Side-chain replacements in a minibinder against a Bacillota thioesterase-like protein

The binder covered a surface made of an exposed β-strand edge and a neighbouring helix on the target, a fluoroacetyl-CoA-specific thioesterase-like domain-containing protein from Bacillota. All structures and effects on binding described here were predicted by a model, not measured in a laboratory.

Target sequence: MTLDIGLSFEKEITVNETNIASRFEEGLPDVFSTPDMIQEMESASYRLLKETLPENQTSVGTHVNVSHDKSLRVGQVVHVKAVVIDIDRKKVTFSVTATSDEDIVGRGTHSRFIIDKE

Starting binder, 68 residues: MSLEEFREMLMKQHALDSRKFAKRIAKGAEEIIFKGESFEFEDDIVTGTFNWEYKLSGETFDITIILS

In the starting model, the binder's third strand paired with the target's edge strand, with binder T64, I66 and S68 making backbone hydrogen bonds to target T62, V64, V66 and H68. The binder's first helix lay against target T34, I38 and Q39. Each mutant was made from and compared with the baseline, meaning the best design up to that point.

The first replacement, K20->I, changed a lysine in the binder's first helix that had no lasting contact with the target. The modelled interface improved greatly, and the mutant became the baseline. I20 rested against target F24 and P35, probably covering these nonpolar rings better than a flexible, charged lysine could. Binder D17 also settled against target T34 and P35 as binder H14 left T34, and binder I63 took over from I25 at target G61.

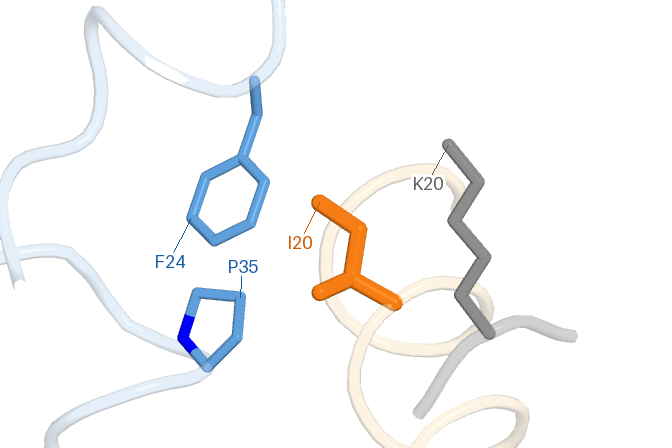
K20->I beside target F24 and P35, with the old side chain gray, the new one orange and target residues blue. These views use one predicted model apiece and draw its polar contacts as dashes; the text counts only contacts that most of the models share.

R24->L, a helical turn further along the binder, removed an arginine that formed a salt bridge with target D36 and hydrogen bonds to Q39 and the P35 backbone, while lying near the like-charged target R23. Computed binding went down sharply. The mutant could not be placed reliably on the target, perhaps because leucine gave up those polar contacts without supplying a useful substitute.

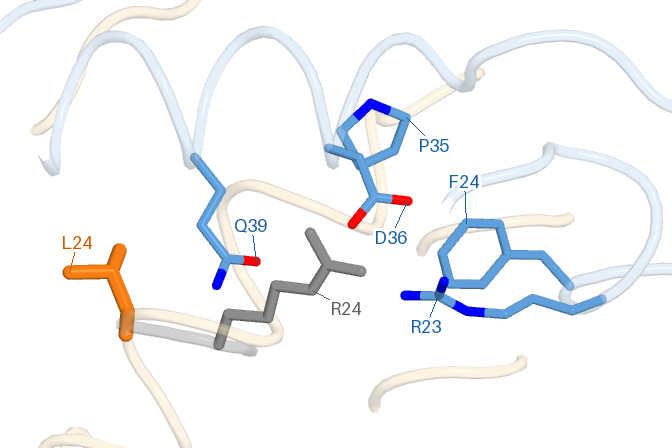
R24->L laid onto the baseline pose, with target R23, P35, D36 and Q39.

F21->K put lysine in the same binder helix, where phenylalanine had touched target I38, E42 and V64. The modelled interaction became much weaker, and no dependable binding arrangement emerged. Burying a charge beside I38 and V64 probably cost more than any attraction to E42 could repay.

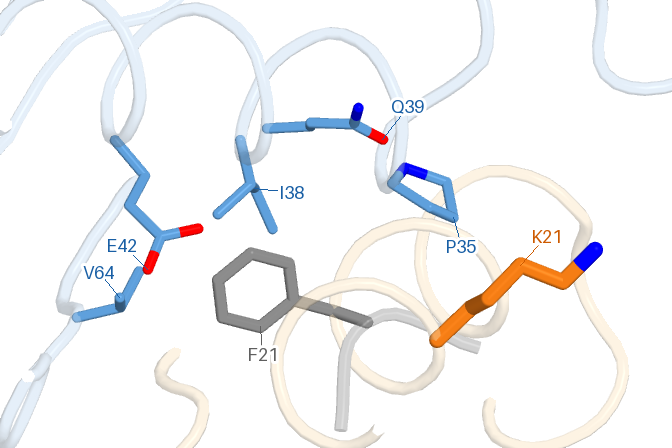
F21->K laid onto the baseline pose, with target I38, E42 and V64.

F21->Y added a hydroxyl to the same ring facing target I38, E42 and V64. This was predicted to impair binding severely, and the binder's placement became uncertain. The site may have lacked either room or a hydrogen-bond partner for the hydroxyl.

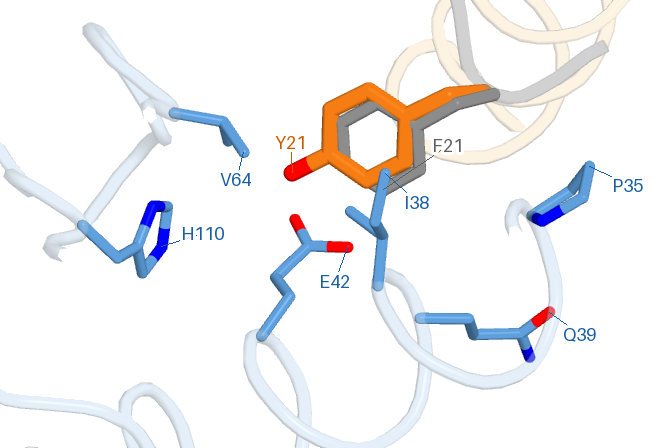
F21->Y near target I38, E42, V64 and H110.

With F21->H, a smaller, nitrogen-containing ring replaced the phenyl group beside target I38 and V64. The modelled interface deteriorated markedly, again leaving no well-defined complex. Since histidine added no bulk, its polarity was the likelier difficulty.

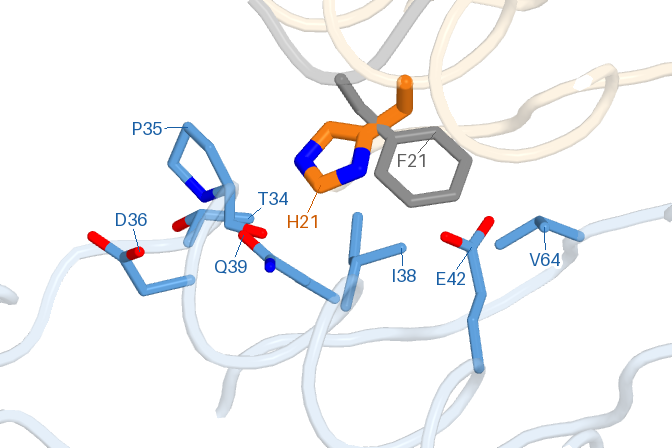
F21->H among target P35, I38, E42 and V64.

In the binder's third strand, I63->L moved the branch point of a side chain that touched target G61 and T62. Computed binding went up, and the replacement was carried forward. L63 stayed against T62, while binder I25 regained its contact with G61. Leucine's shape may have let the binder's helix and strand fit together better against the target.

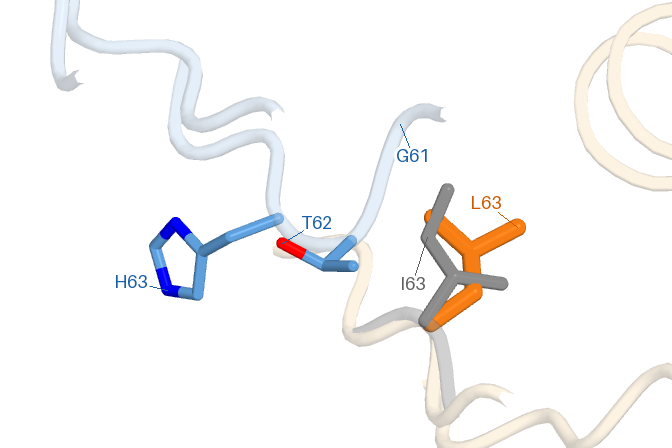
I63->L alongside target G61, T62 and H63.

S57->R placed a long, charged side chain in a binder loop, where serine had made no persistent target contact. Computed binding was essentially unchanged, and the baseline kept serine. R57 formed a hydrogen bond to the backbone of target K117, but such a bond near a chain end may have offered little advantage over water.

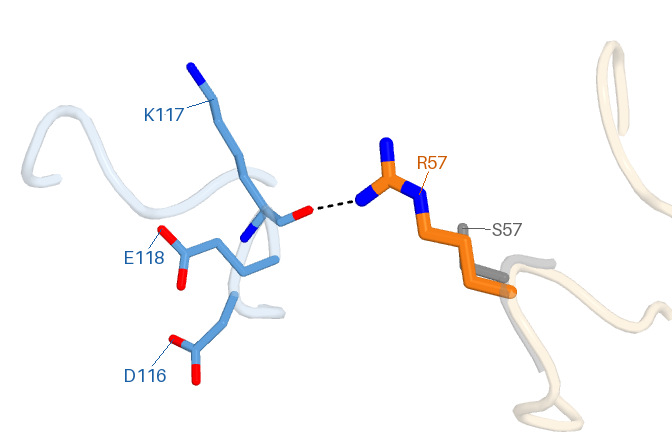
S57->R near target D116, K117 and E118.

F21->R exchanged the binder phenylalanine, now touching target I38, Q39, E42 and V64, for arginine. The modelled interaction got far weaker, with no trustworthy position for the binder. As with lysine, a charged group probably did not suit the nonpolar surface of I38 and V64.

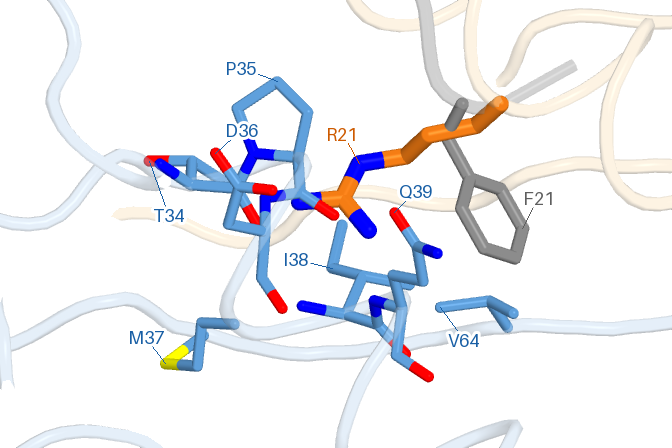
F21->R laid onto the baseline pose, with target P35, I38, Q39 and V64.

G36->N added a side chain in the binder's first strand, at a glycine with no regular target contact. The modelled interface was about as good as before, and the replacement was not kept. Asparagine did not engage the target either, which likely explained the indifference.

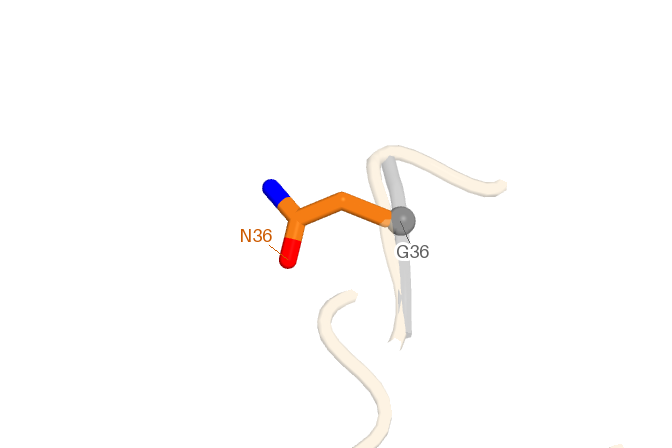
G36->N, with no target residue close enough to be drawn.

At the end of the binder's third strand, S68->G replaced a serine whose backbone paired with target V66 and H68. The change was predicted to impair binding. G68 kept the pairing with V66 but lost that with H68, suggesting that glycine's flexibility let the strand end fray.

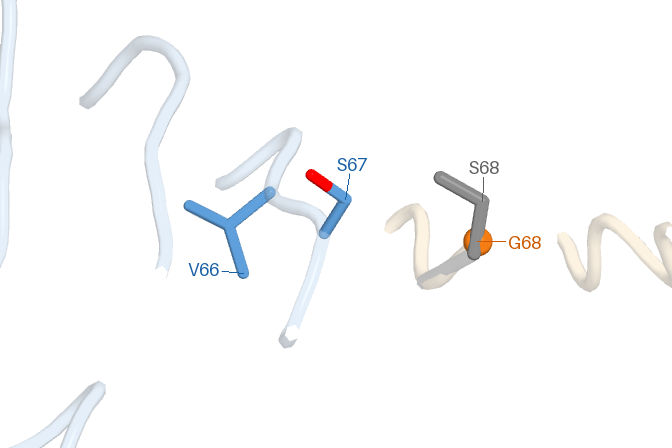
S68->G beside target V66 and S67.

D62->L made a third-strand position nonpolar, where the binder's aspartate had only grazed target G61 and T62. Computed binding fell steeply. Leucine remained in marginal contact with T62, so the contacts did not explain a loss of this size.

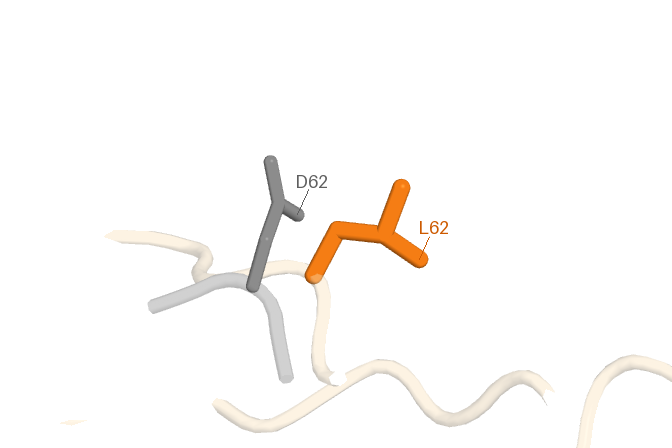
D62->L, with no target residue near enough to be shown.

R24->F put an aromatic ring in place of the binder arginine that bonded to target P35, D36 and Q39. The modelled interaction held roughly level, and arginine stayed in the baseline. The new ring lay against the target's F24, P35 and Q39, and this packing may have made up for the lost salt bridge and hydrogen bonds.

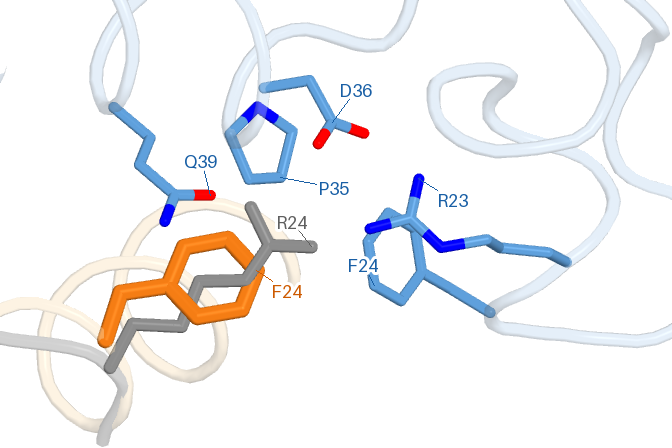
Binder R24->F with the target's F24, P35, D36 and Q39.

In the binder's second strand, Y54->R replaced a tyrosine that was hydrogen-bonded to the backbone of target G61. The modelled interface deteriorated greatly, and the complex could not be predicted with confidence. Arginine can also donate hydrogen bonds, but it probably could not reproduce the positioning given by tyrosine's rigid ring.

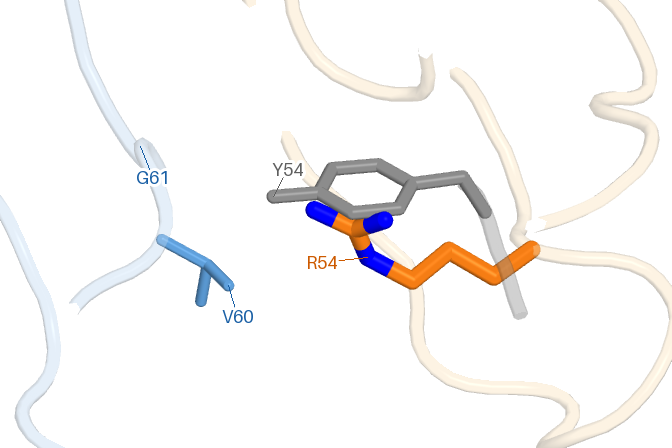
Y54->R laid onto the baseline pose, with target V60 and G61.

F21->L substituted a smaller, aliphatic side chain for the binder ring that touched target I38, Q39, E42 and V64. The modelled interaction got stronger, and this mutant became the baseline. L21 sat against target P35 and I38. It apparently preserved the nonpolar character of the position while fitting the target helix better than phenylalanine had.

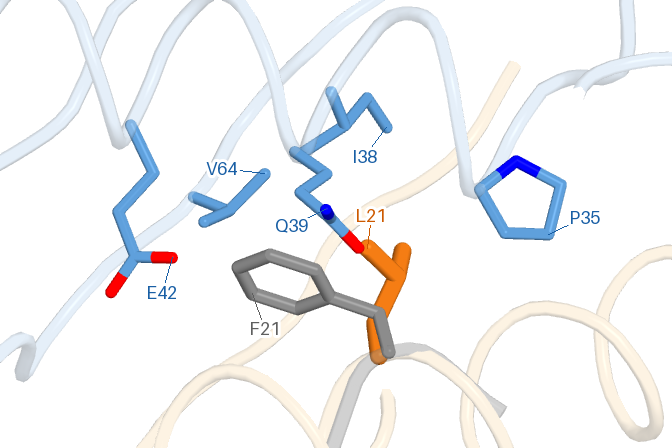
F21->L among target P35, I38, Q39, E42 and V64.

R24->L was then made in the binder carrying L21 and L63, where arginine still bonded to target P35, D36 and Q39. Computed binding again dropped a long way, with no reliable placement on the target. The intervening changes had evidently not made leucine acceptable here.

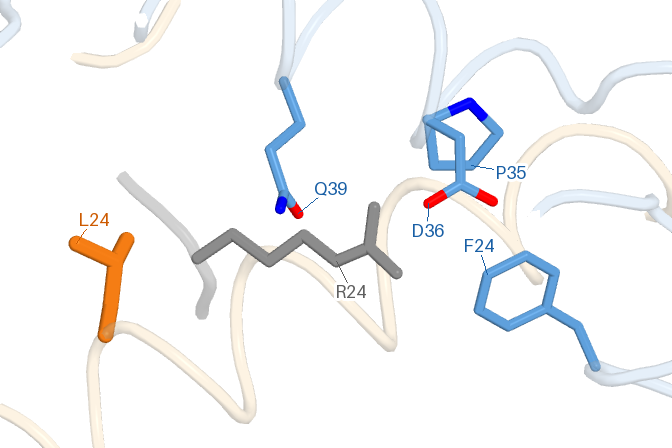
R24->L laid onto the baseline pose, with target F24, P35, D36 and Q39.

D62->P introduced proline at the binder aspartate that lightly brushed target G61 and T62. No appreciable effect on binding was predicted, and aspartate was retained. Proline brushed the same residues. Although it often disrupts strands, the local backbone may have accommodated it, and the result argued against lost charge alone as the cause of the D62->L outcome.

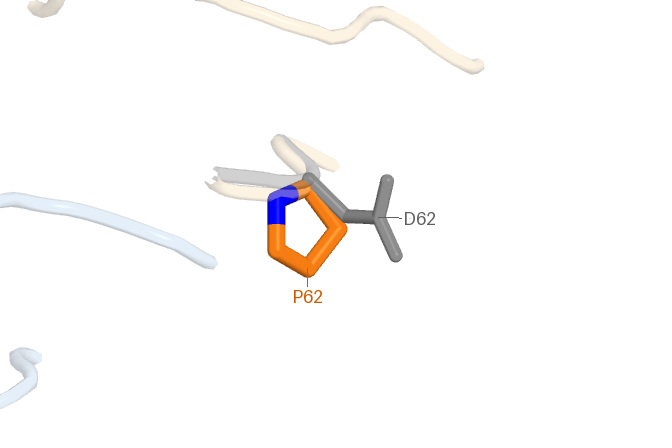
D62->P, with no target residue within drawing distance.

R24->Y placed tyrosine where the binder arginine met target P35, D36 and Q39. The modelled interaction weakened greatly. The binder shifted, leaving Y24 only skimming target E42 and G61. Binder D17, I20 and L21 lost their contacts with target T34, F24 and P35, respectively. Binder R19 gained a salt bridge to target D36 but approached the like-charged R23, and binder K27 came near target R112. Given that phenylalanine was tolerated, the added hydroxyl may not have fitted the original arrangement.

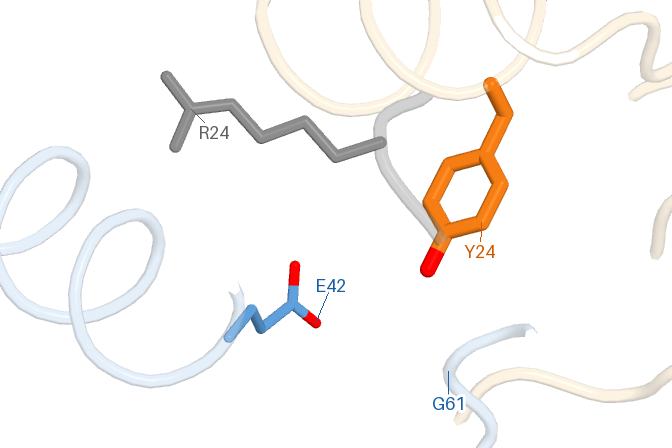
R24->Y with the old binder laid onto the new pose, near target E42 and G61.

T64->S removed a methyl group from a binder strand residue that paired with target T62 and V64 and leaned on H63. Computed binding hardly moved, and threonine was kept. Serine preserved the backbone pairing and formed a hydrogen bond to H63, apparently an even exchange for the lost packing.

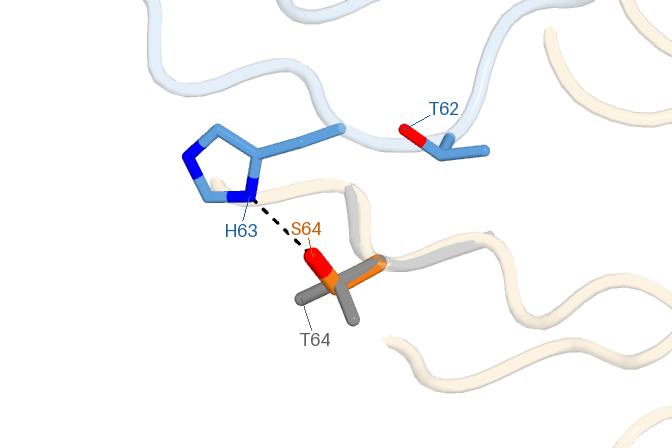
T64->S beside target T62 and H63.

R24->T put a short, polar side chain in place of the binder arginine that reached target P35, D36 and Q39. The modelled interface was largely unaffected, and the baseline stood. T24 simply rested against Q39, so the salt bridge appeared dispensable. The contacts did not reveal why threonine and phenylalanine were tolerated when leucine was not.

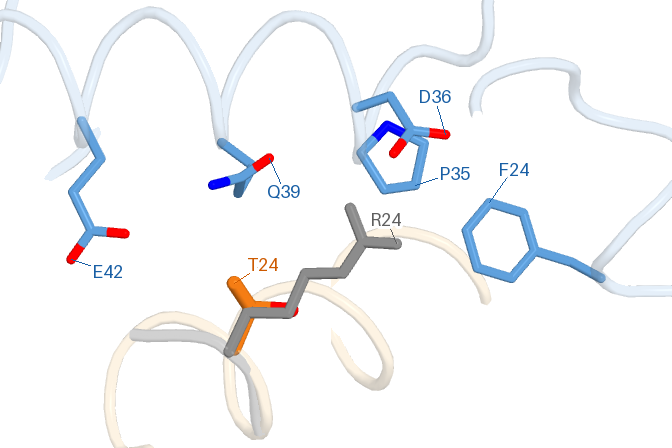
R24->T with target F24, P35, D36, Q39 and E42.

The best design overall combined K20->I, I63->L and F21->L. Its interface was modelled with confidence, and it was predicted to bind far better than the starting binder.

Final sequence: MSLEEFREMLMKQHALDSRILAKRIAKGAEEIIFKGESFEFEDDIVTGTFNWEYKLSGETFDLTIILS

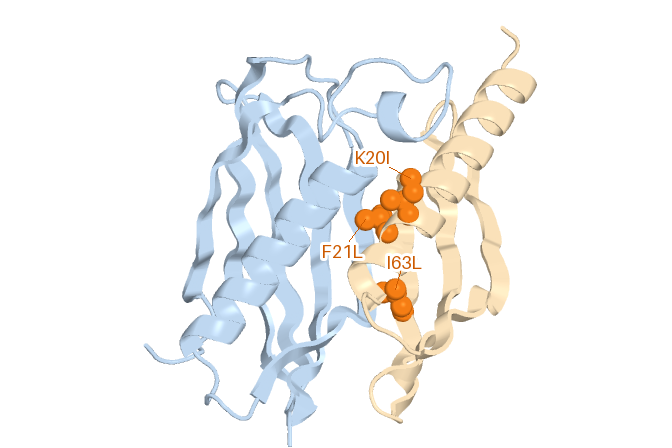
The final complex, with the target pale blue, the binder pale orange and the side chains that differ from the start as orange spheres.

The predictions favored a binder that paired a strand with the target's edge strand and laid nonpolar helix side chains over target F24, P35 and I38. On the binder helix, isoleucine was preferred to lysine at position 20, and leucine was the best residue tried at 21, where lysine, arginine, histidine and tyrosine were all strongly disfavored. Binder D17 and I25 flanked this patch. At binder position 24, arginine engaged target P35, D36 and Q39, and phenylalanine or threonine served about equally well, whereas leucine and tyrosine were residues to avoid.

Along the strand, the favored design kept backbone pairing through binder positions 64, 66 and 68, with threonine or serine acceptable at 64 and serine preferred to glycine at 68. It also held binder L63 against target T62, binder F61 against target V60 and I115, and binder Y54 bonded to the target G61 backbone. Arginine at 54 and leucine at 62 were predicted to impair binding greatly, while the replacements at binder positions 36 and 57, outside the main interface, brought no computed gain.